User: Which surface of the YolD-like protein from Paenibacillaceae does this nanobody cover?

Target: MMIPTEMQWNALLQRHATVTIHAKGQQVTGDLYNVTDEQVILIVPSKQDLFEVISRTDIDDISW

Starting nanobody: QVQLVESGGGLVRPGGSLRLSCAASGSIISFFAMGWYRQAPGKQRELVARIIPRDITAYADSVKGRFTISRDNAKNAVYLQMNSLKPEDTAVYYCNAIDLLDGAREYWGQGTQVTVSS

Predicted complex (target, then binder):
């Protein structure tokens, strides 16, 4: 299980990293757009809505 | 606080065109996910088109090839060009804004009526 530290989140955000997030038995891959205290926002061009909002408490694992 | 004001709705015959405008104030929308939704009487509100940063767009299947969403960051506005209009496009159209830098906070306009009738 790999959850970024705040420093790691900031570094990923600065380089616009593509990440894969596992949350609640689902897997989402997208470009990291923003990280708040509560949520991670990904740009996901393959989705009809074009973005995904993931609660940080729902995250089980992230790869980058 | 973001405010959204739609305009450009009206009555048009089938096959006609309309251009909807959404003027935003209270924040710069260049970093927002912007969208157009519509709601016909007795139906649920549905996403019609969305534009997000880097001008990535998506459309409902029912409007692909007929509708085009665009954004003018200098005017802080979003547009929906609607061509080849059909009676089933009749609805109230709402502008929607989601602040991707502030917890995906969501804002709605008041809506503008589009009626496509012979």
């Amino acid at each position: 299980m790999m959850i970024p530290t705040e420093m790691q989140w900031n570094a990923l955000l600065q380089r616009h990293a593509t990440v894969t997030i596992h949350a609640k038995g689902q897997q989402v891959t997208g470009d990291l757009y923003n990280v708040t205290d509560e949520q991670v926002i990904l740009i996901v061009p393959s989705k009809q809505d074009l973005f995904e909002v993931i609660s940080r408490t729902d995250i089980d694992d992230i790869s980058w | 606080q973001v405010q959204l004001v739609e305009s450009g709705g009206g009555l048009v015959r089938p096959g006609g065109s309309l251009r909807l405008s959404c003027a935003a104030s209270g924040s710069i929308i260049s970093f927002f996910a912007m969208g157009w939704y519509r709601q016909a009487p007795g139906k649920q509100r549905e996403l019609v088109a969305r534009i997000i940063p880097r001008d990535i767009t998506a459309y409902a299947d029912s409007v692909k090839g007929r509708f085009t969403i665009s954004r003018d960051n200098a005017k802080n506005a979003v547009y929906l060009q609607m061509n080849s209009l059909k009676p089933e496009d009749t609805a109230v159209y709402y502008c929607n804004a989601i602040d991707l830098l502030d917890g995906a906070r969501e804002y709605w306009g008041q809506g503008t009526q589009v009626t496509v009738s012979s």

Advisor: It covers a largely hydrophobic patch of target strands, bearing Tyr33, Asn34, Ile41, Ile43 and Phe51, and a loop bearing Asp49 and Leu50. All structures and effects here come from a prediction model, so real binding may differ. Numbering is sequential along each chain, with no antibody scheme.

User: The first step is Phe31His in the binder's CDR1, where phenylalanine only grazes target Tyr33. What happens?

Advisor: The swap is predicted to strengthen binding, making this the current lead, the design to build on. His31 hydrogen-bonds to target Tyr33, probably making better use of its hydroxyl.

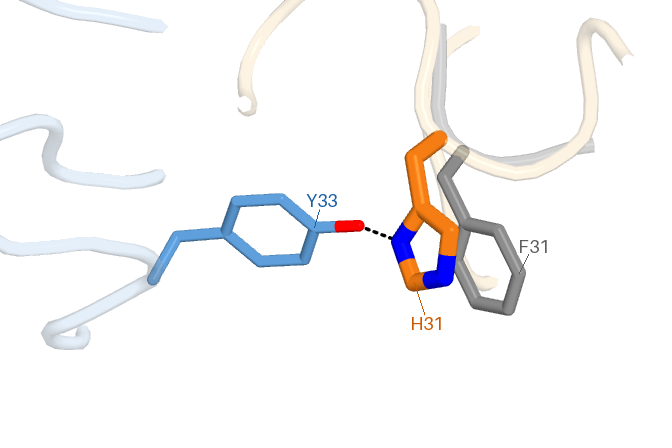
Phe31His is shown with the old side chain gray, the new one orange and target Tyr33 blue. In every panel, a dashed line is a polar contact in that particular model; only those that persist from model to model count as bonds in the text.

User: What about Ile56Leu with Leu100Pro? In CDR2, Ile56 touches target Leu50. In CDR3, Leu100 meets target Tyr33, Ile41 and Phe51, and its backbone hydrogen-bonds to target Asn34.

Advisor: Predicted binding weakens greatly, so both are dropped. No reliable pose emerges. Proline restricts the backbone and lacks an amide hydrogen, which might disrupt CDR3, but its effect isn't isolated.

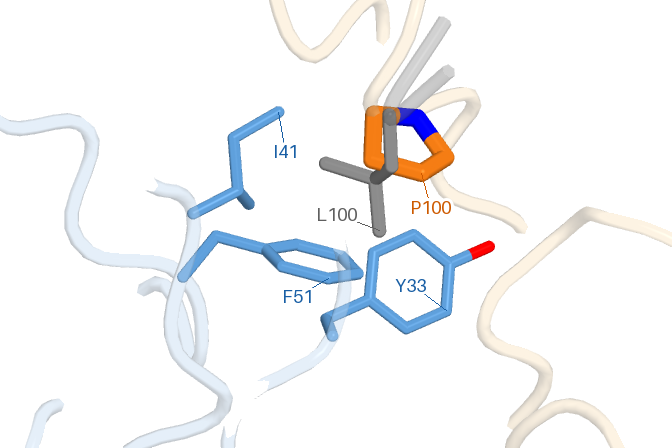
Leu100Pro is shown with target Tyr33, Ile41 and Phe51.

User: And Ile56Leu with Pro53Ala, where the old residues touch target Leu50 and Tyr33, respectively?

Advisor: This pair is predicted to weaken binding and is set aside. Leu56 still meets target Leu50, but Ala53 has no stable contact, His31 loses its hydrogen bond, and Leu100 leaves target Ile41. Proline's ring may help seat the binder around target Tyr33.

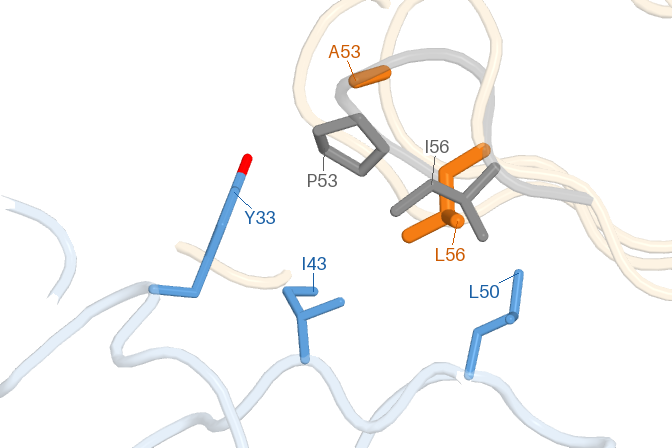
Ile56Leu and Pro53Ala appear with target Tyr33, Ile43 and Leu50.

User: What does Leu100Ile do, given leucine's contacts with target Tyr33, Asn34, Ile41 and Phe51?

Advisor: It weakens predicted binding, so leucine stays. Ile100 keeps both aromatic contacts but loses target Ile41 and the backbone bond to Asn34. Binder Ile56 gains target Ile43, while binder Arg50 loses target Phe51. Branching nearer the backbone probably fits this spot less well.

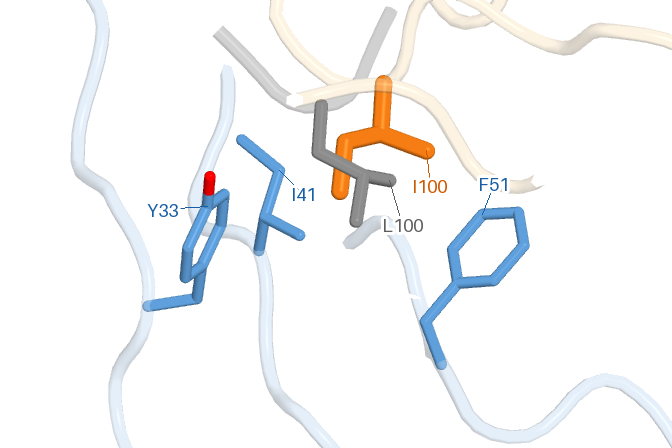
Leu100Ile is drawn beside target Tyr33, Ile41 and Phe51.

User: Next come Arg50Val and Tyr59Trp in CDR2. Arg50 lies against target Asp49, Leu50 and Phe51, while Tyr59 brushes target Gln48.

Advisor: Binding is predicted to weaken sharply, and neither is kept. The binder cannot be placed with confidence. Losing a long, positive side chain beside an aspartate could be responsible, as could tryptophan's bulk.

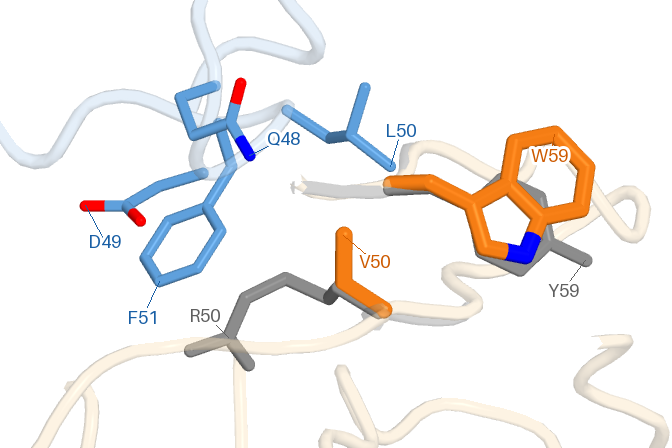
The Arg50Val and Tyr59Trp variant is overlaid on the earlier pose, beside target Gln48, Asp49, Leu50 and Phe51.

User: How about Ile52Val with Gly103Ala? Ile52 rests on target Ile43 and Leu50, and Gly103 just reaches target Gln39.

Advisor: Together they are predicted to strengthen binding, and both join the current lead. Each keeps the same partners, so the contacts don't explain the gain. Valine might fit more easily, or alanine might steady CDR3.

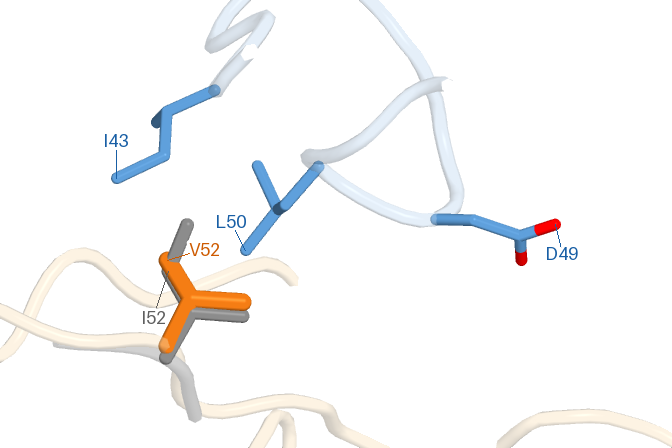
Ile52Val is shown with target Ile43, Asp49 and Leu50.

User: Binder Ala58 touches target Leu50. What comes of Ala58Ser?

Advisor: Predicted binding strengthens, and serine is carried forward. It keeps that contact, rests against target Gln48 and hydrogen-bonds to its backbone, while framework Leu47 picks up target Asp49. A small hydroxyl-bearing side chain seems to suit this loop's accessible backbone.

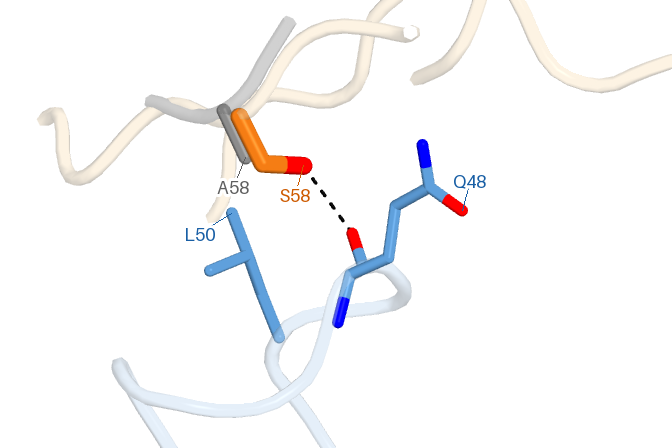
Ala58Ser appears beside target Gln48 and Leu50.

User: This step pairs Ile56Leu with Arg105Leu. Ile56 now touches target Pro45 and Leu50, while Arg105 in CDR3 has no consistent target partner.

Advisor: The pair is expected to weaken binding, so the current lead stands. The binder adopts a different pose, with Leu56 against target Thr29, Gly30 and Pro45, and Leu105 still without a partner. Arg105 might support the earlier pose indirectly.

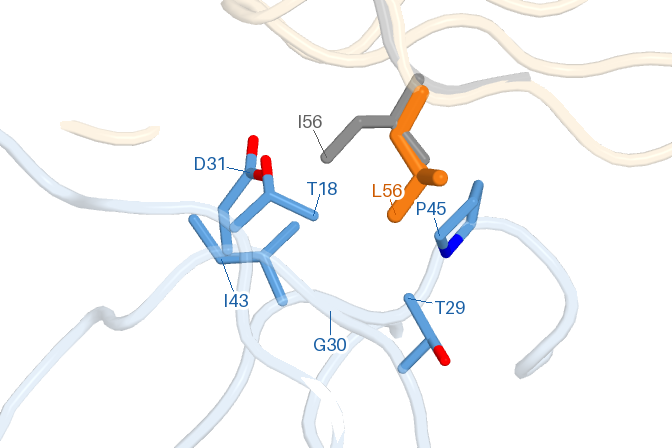
Ile56Leu is shown near target Thr29, Gly30 and Pro45, with the old binder overlaid on the new pose.

User: And Ile56Leu alone, starting from those same contacts with target Pro45 and Leu50?

Advisor: Predicted binding is about unchanged, and the swap isn't adopted. Leu56 only skims target Ile43, Pro45 and Leu50. This suggests the previous loss involves Arg105Leu, alone or in combination.

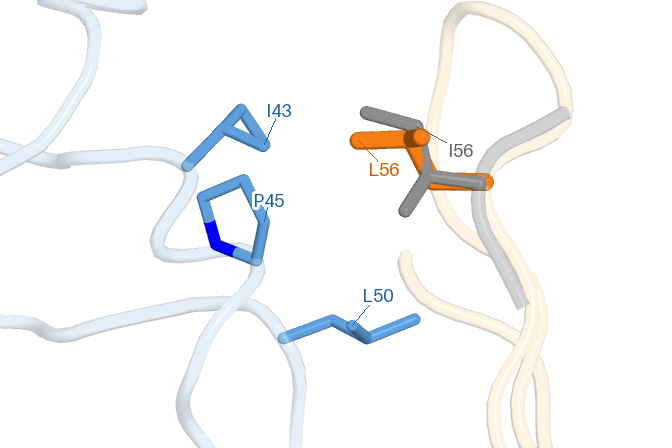
Ile56Leu is drawn with target Ile43, Pro45 and Leu50.

User: Binder Tyr59 now hydrogen-bonds through its backbone to target Gln48. What about Tyr59Leu?

Advisor: Binding is predicted to hold roughly steady, leaving the current lead in place. Leu59 makes only glancing contact with target Gln48, and binder Arg50 loses target Phe51. The aromatic ring appears dispensable.

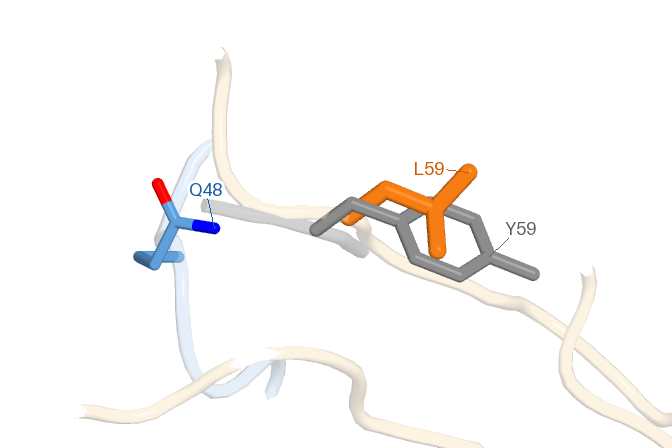
Tyr59Leu is shown beside target Gln48.

User: Consider Val52Ile, Pro53Val and Arg54Phe together. Val52 touches target Ile43 and Leu50, Pro53 touches target Tyr33, and Arg54 forms a salt bridge with target Asp31.

Advisor: The trio is predicted to weaken binding and is discarded. Ile52 keeps its partners, Val53 meets target Tyr33 and Ile43, and Phe54 trades the salt bridge for target Ile43. The added hydrophobic contact may not repay the lost charge and rigidity, though no single swap can be blamed.

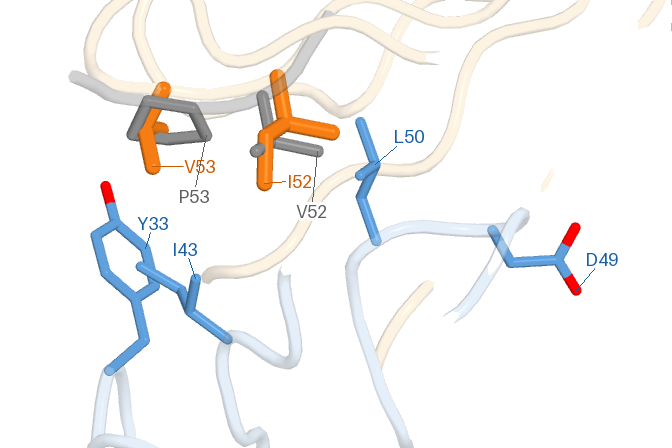
Val52Ile and Pro53Val appear with target Tyr33, Ile43, Asp49 and Leu50.

User: What of Leu101Arg? Leucine leans on target Asn34 and also hydrogen-bonds to it through the binder's backbone.

Advisor: Little changes in predicted binding, so leucine remains. Arg101 loses the packing but keeps the bond, suggesting that the backbone matters more here than the side chain.

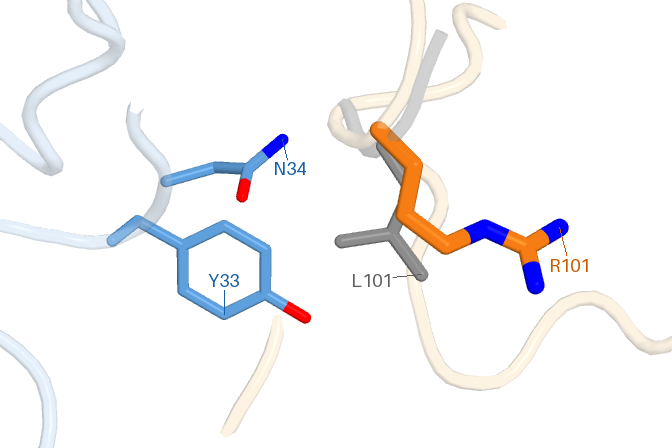
Leu101Arg is drawn with target Tyr33 and Asn34.

User: How do Arg50Tyr and Ser58Leu fare? Arg50 touches target Asp49 and Phe51, Ser58 touches target Gln48 and Leu50, and each hydrogen-bonds to the target loop's backbone.

Advisor: They are predicted to weaken binding severely and are rejected. There is no dependable pose to inspect. Tyrosine lacks arginine's charge and leucine lacks serine's hydroxyl, so the polar grip on that loop plausibly suffers.

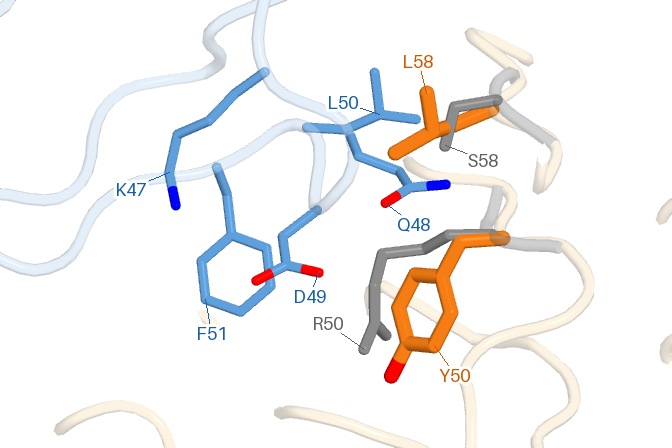
The Arg50Tyr and Ser58Leu variant is overlaid on the earlier pose, beside target Lys47 through Phe51.

User: In CDR3, Ile98 sits against target Phe51. What does Ile98Val do?

Advisor: It leaves predicted binding about level, and the current lead stays. Val98 still reaches target Phe51, so the extra carbon seems unnecessary.

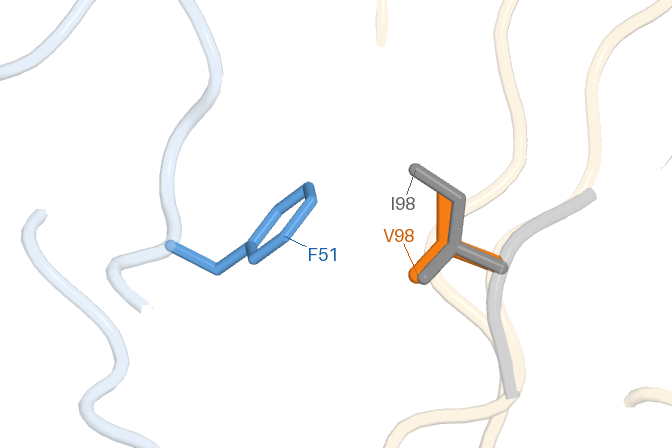
Ile98Val appears beside target Phe51.

User: Take Ala33Gly, Ser58Leu and Ala103Ser. Binder Ala33 touches target Phe51, Ser58 meets target Leu50 and bonds to the Gln48 backbone, and Ala103 now touches target Ile41.

Advisor: Modelled binding weakens greatly, so none is retained. Gly33 has no lasting contact, Leu58 keeps its packing without the hydrogen bond, and Ser103 hydrogen-bonds to target Gln39 instead. Binder Leu47 also loses target Asp49. The new bond apparently cannot offset the combined losses.

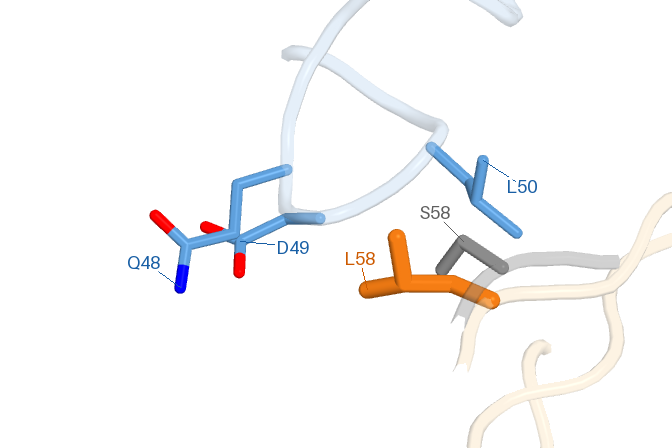
Ser58Leu is shown with target Gln48, Asp49 and Leu50.

User: What if Ile56Leu, Tyr59Leu and Ile98Val share a step? Ile56 touches target Pro45 and Leu50, Tyr59's backbone bonds to target Gln48, and Ile98 touches target Phe51.

Advisor: The combination is predicted to strengthen binding and becomes the current lead, although each swap alone makes little difference. All three keep those contacts. Binder Arg50 loses target Phe51 and its bond to the Asp49 backbone, and binder Arg54 loses its salt bridge to target Asp31. The contacts don't explain the improvement.

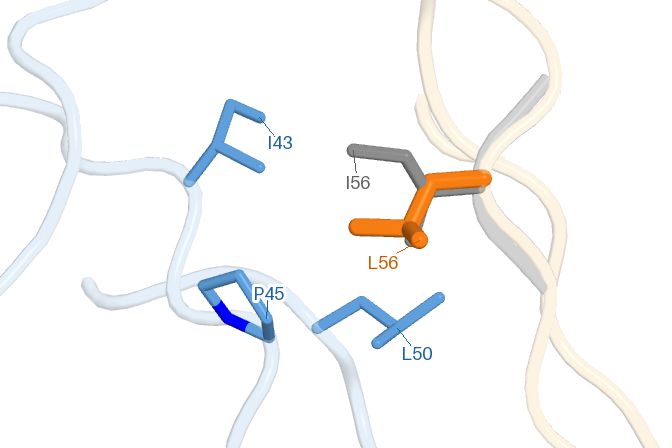
Ile56Leu appears with target Ile43, Pro45 and Leu50.

User: Which design is best overall?

Advisor: That one, carrying Phe31His, Ile52Val, Ile56Leu, Ala58Ser, Tyr59Leu, Ile98Val and Gly103Ala. Its predicted binding is far stronger than the starting nanobody's, with moderate confidence in the modelled interface.

Final nanobody: QVQLVESGGGLVRPGGSLRLSCAASGSIISHFAMGWYRQAPGKQRELVARIVPRDLTSLADSVKGRFTISRDNAKNAVYLQMNSLKPEDTAVYYCNAVDLLDAAREYWGQGTQVTVSS

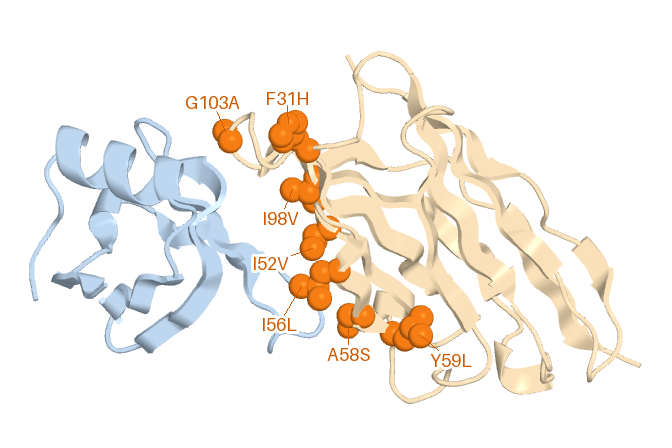
The whole final complex shows the target pale blue, the binder pale orange and the changed side chains as orange spheres.

User: So what does this target want from a binder?

Advisor: The predictions favor a hydrophobic center edged with hydrogen bonds. Binder Leu100 covers target Tyr33, Ile41 and Phe51, while Ala33 and Val98 also meet target Phe51. Aliphatic side chains at binder positions 52 and 56 cover target Ile43, Pro45 and Leu50.

At the edges, the clearest predicted gains come from His31, bonding to target Tyr33, and Ser58, bonding to the target Gln48 backbone. Binder Arg50, which ends up in a salt bridge with target Asp49, and Pro53 look worth keeping, though they change only alongside other residues. Binder positions 59 and 101 hydrogen-bond through their backbones and appear more tolerant.

The predictions disfavor isoleucine at binder position 100, as well as combinations that put proline there, replace Arg50, Pro53 or Arg105, or put leucine at 58. They also suggest that individually neutral swaps can help when combined.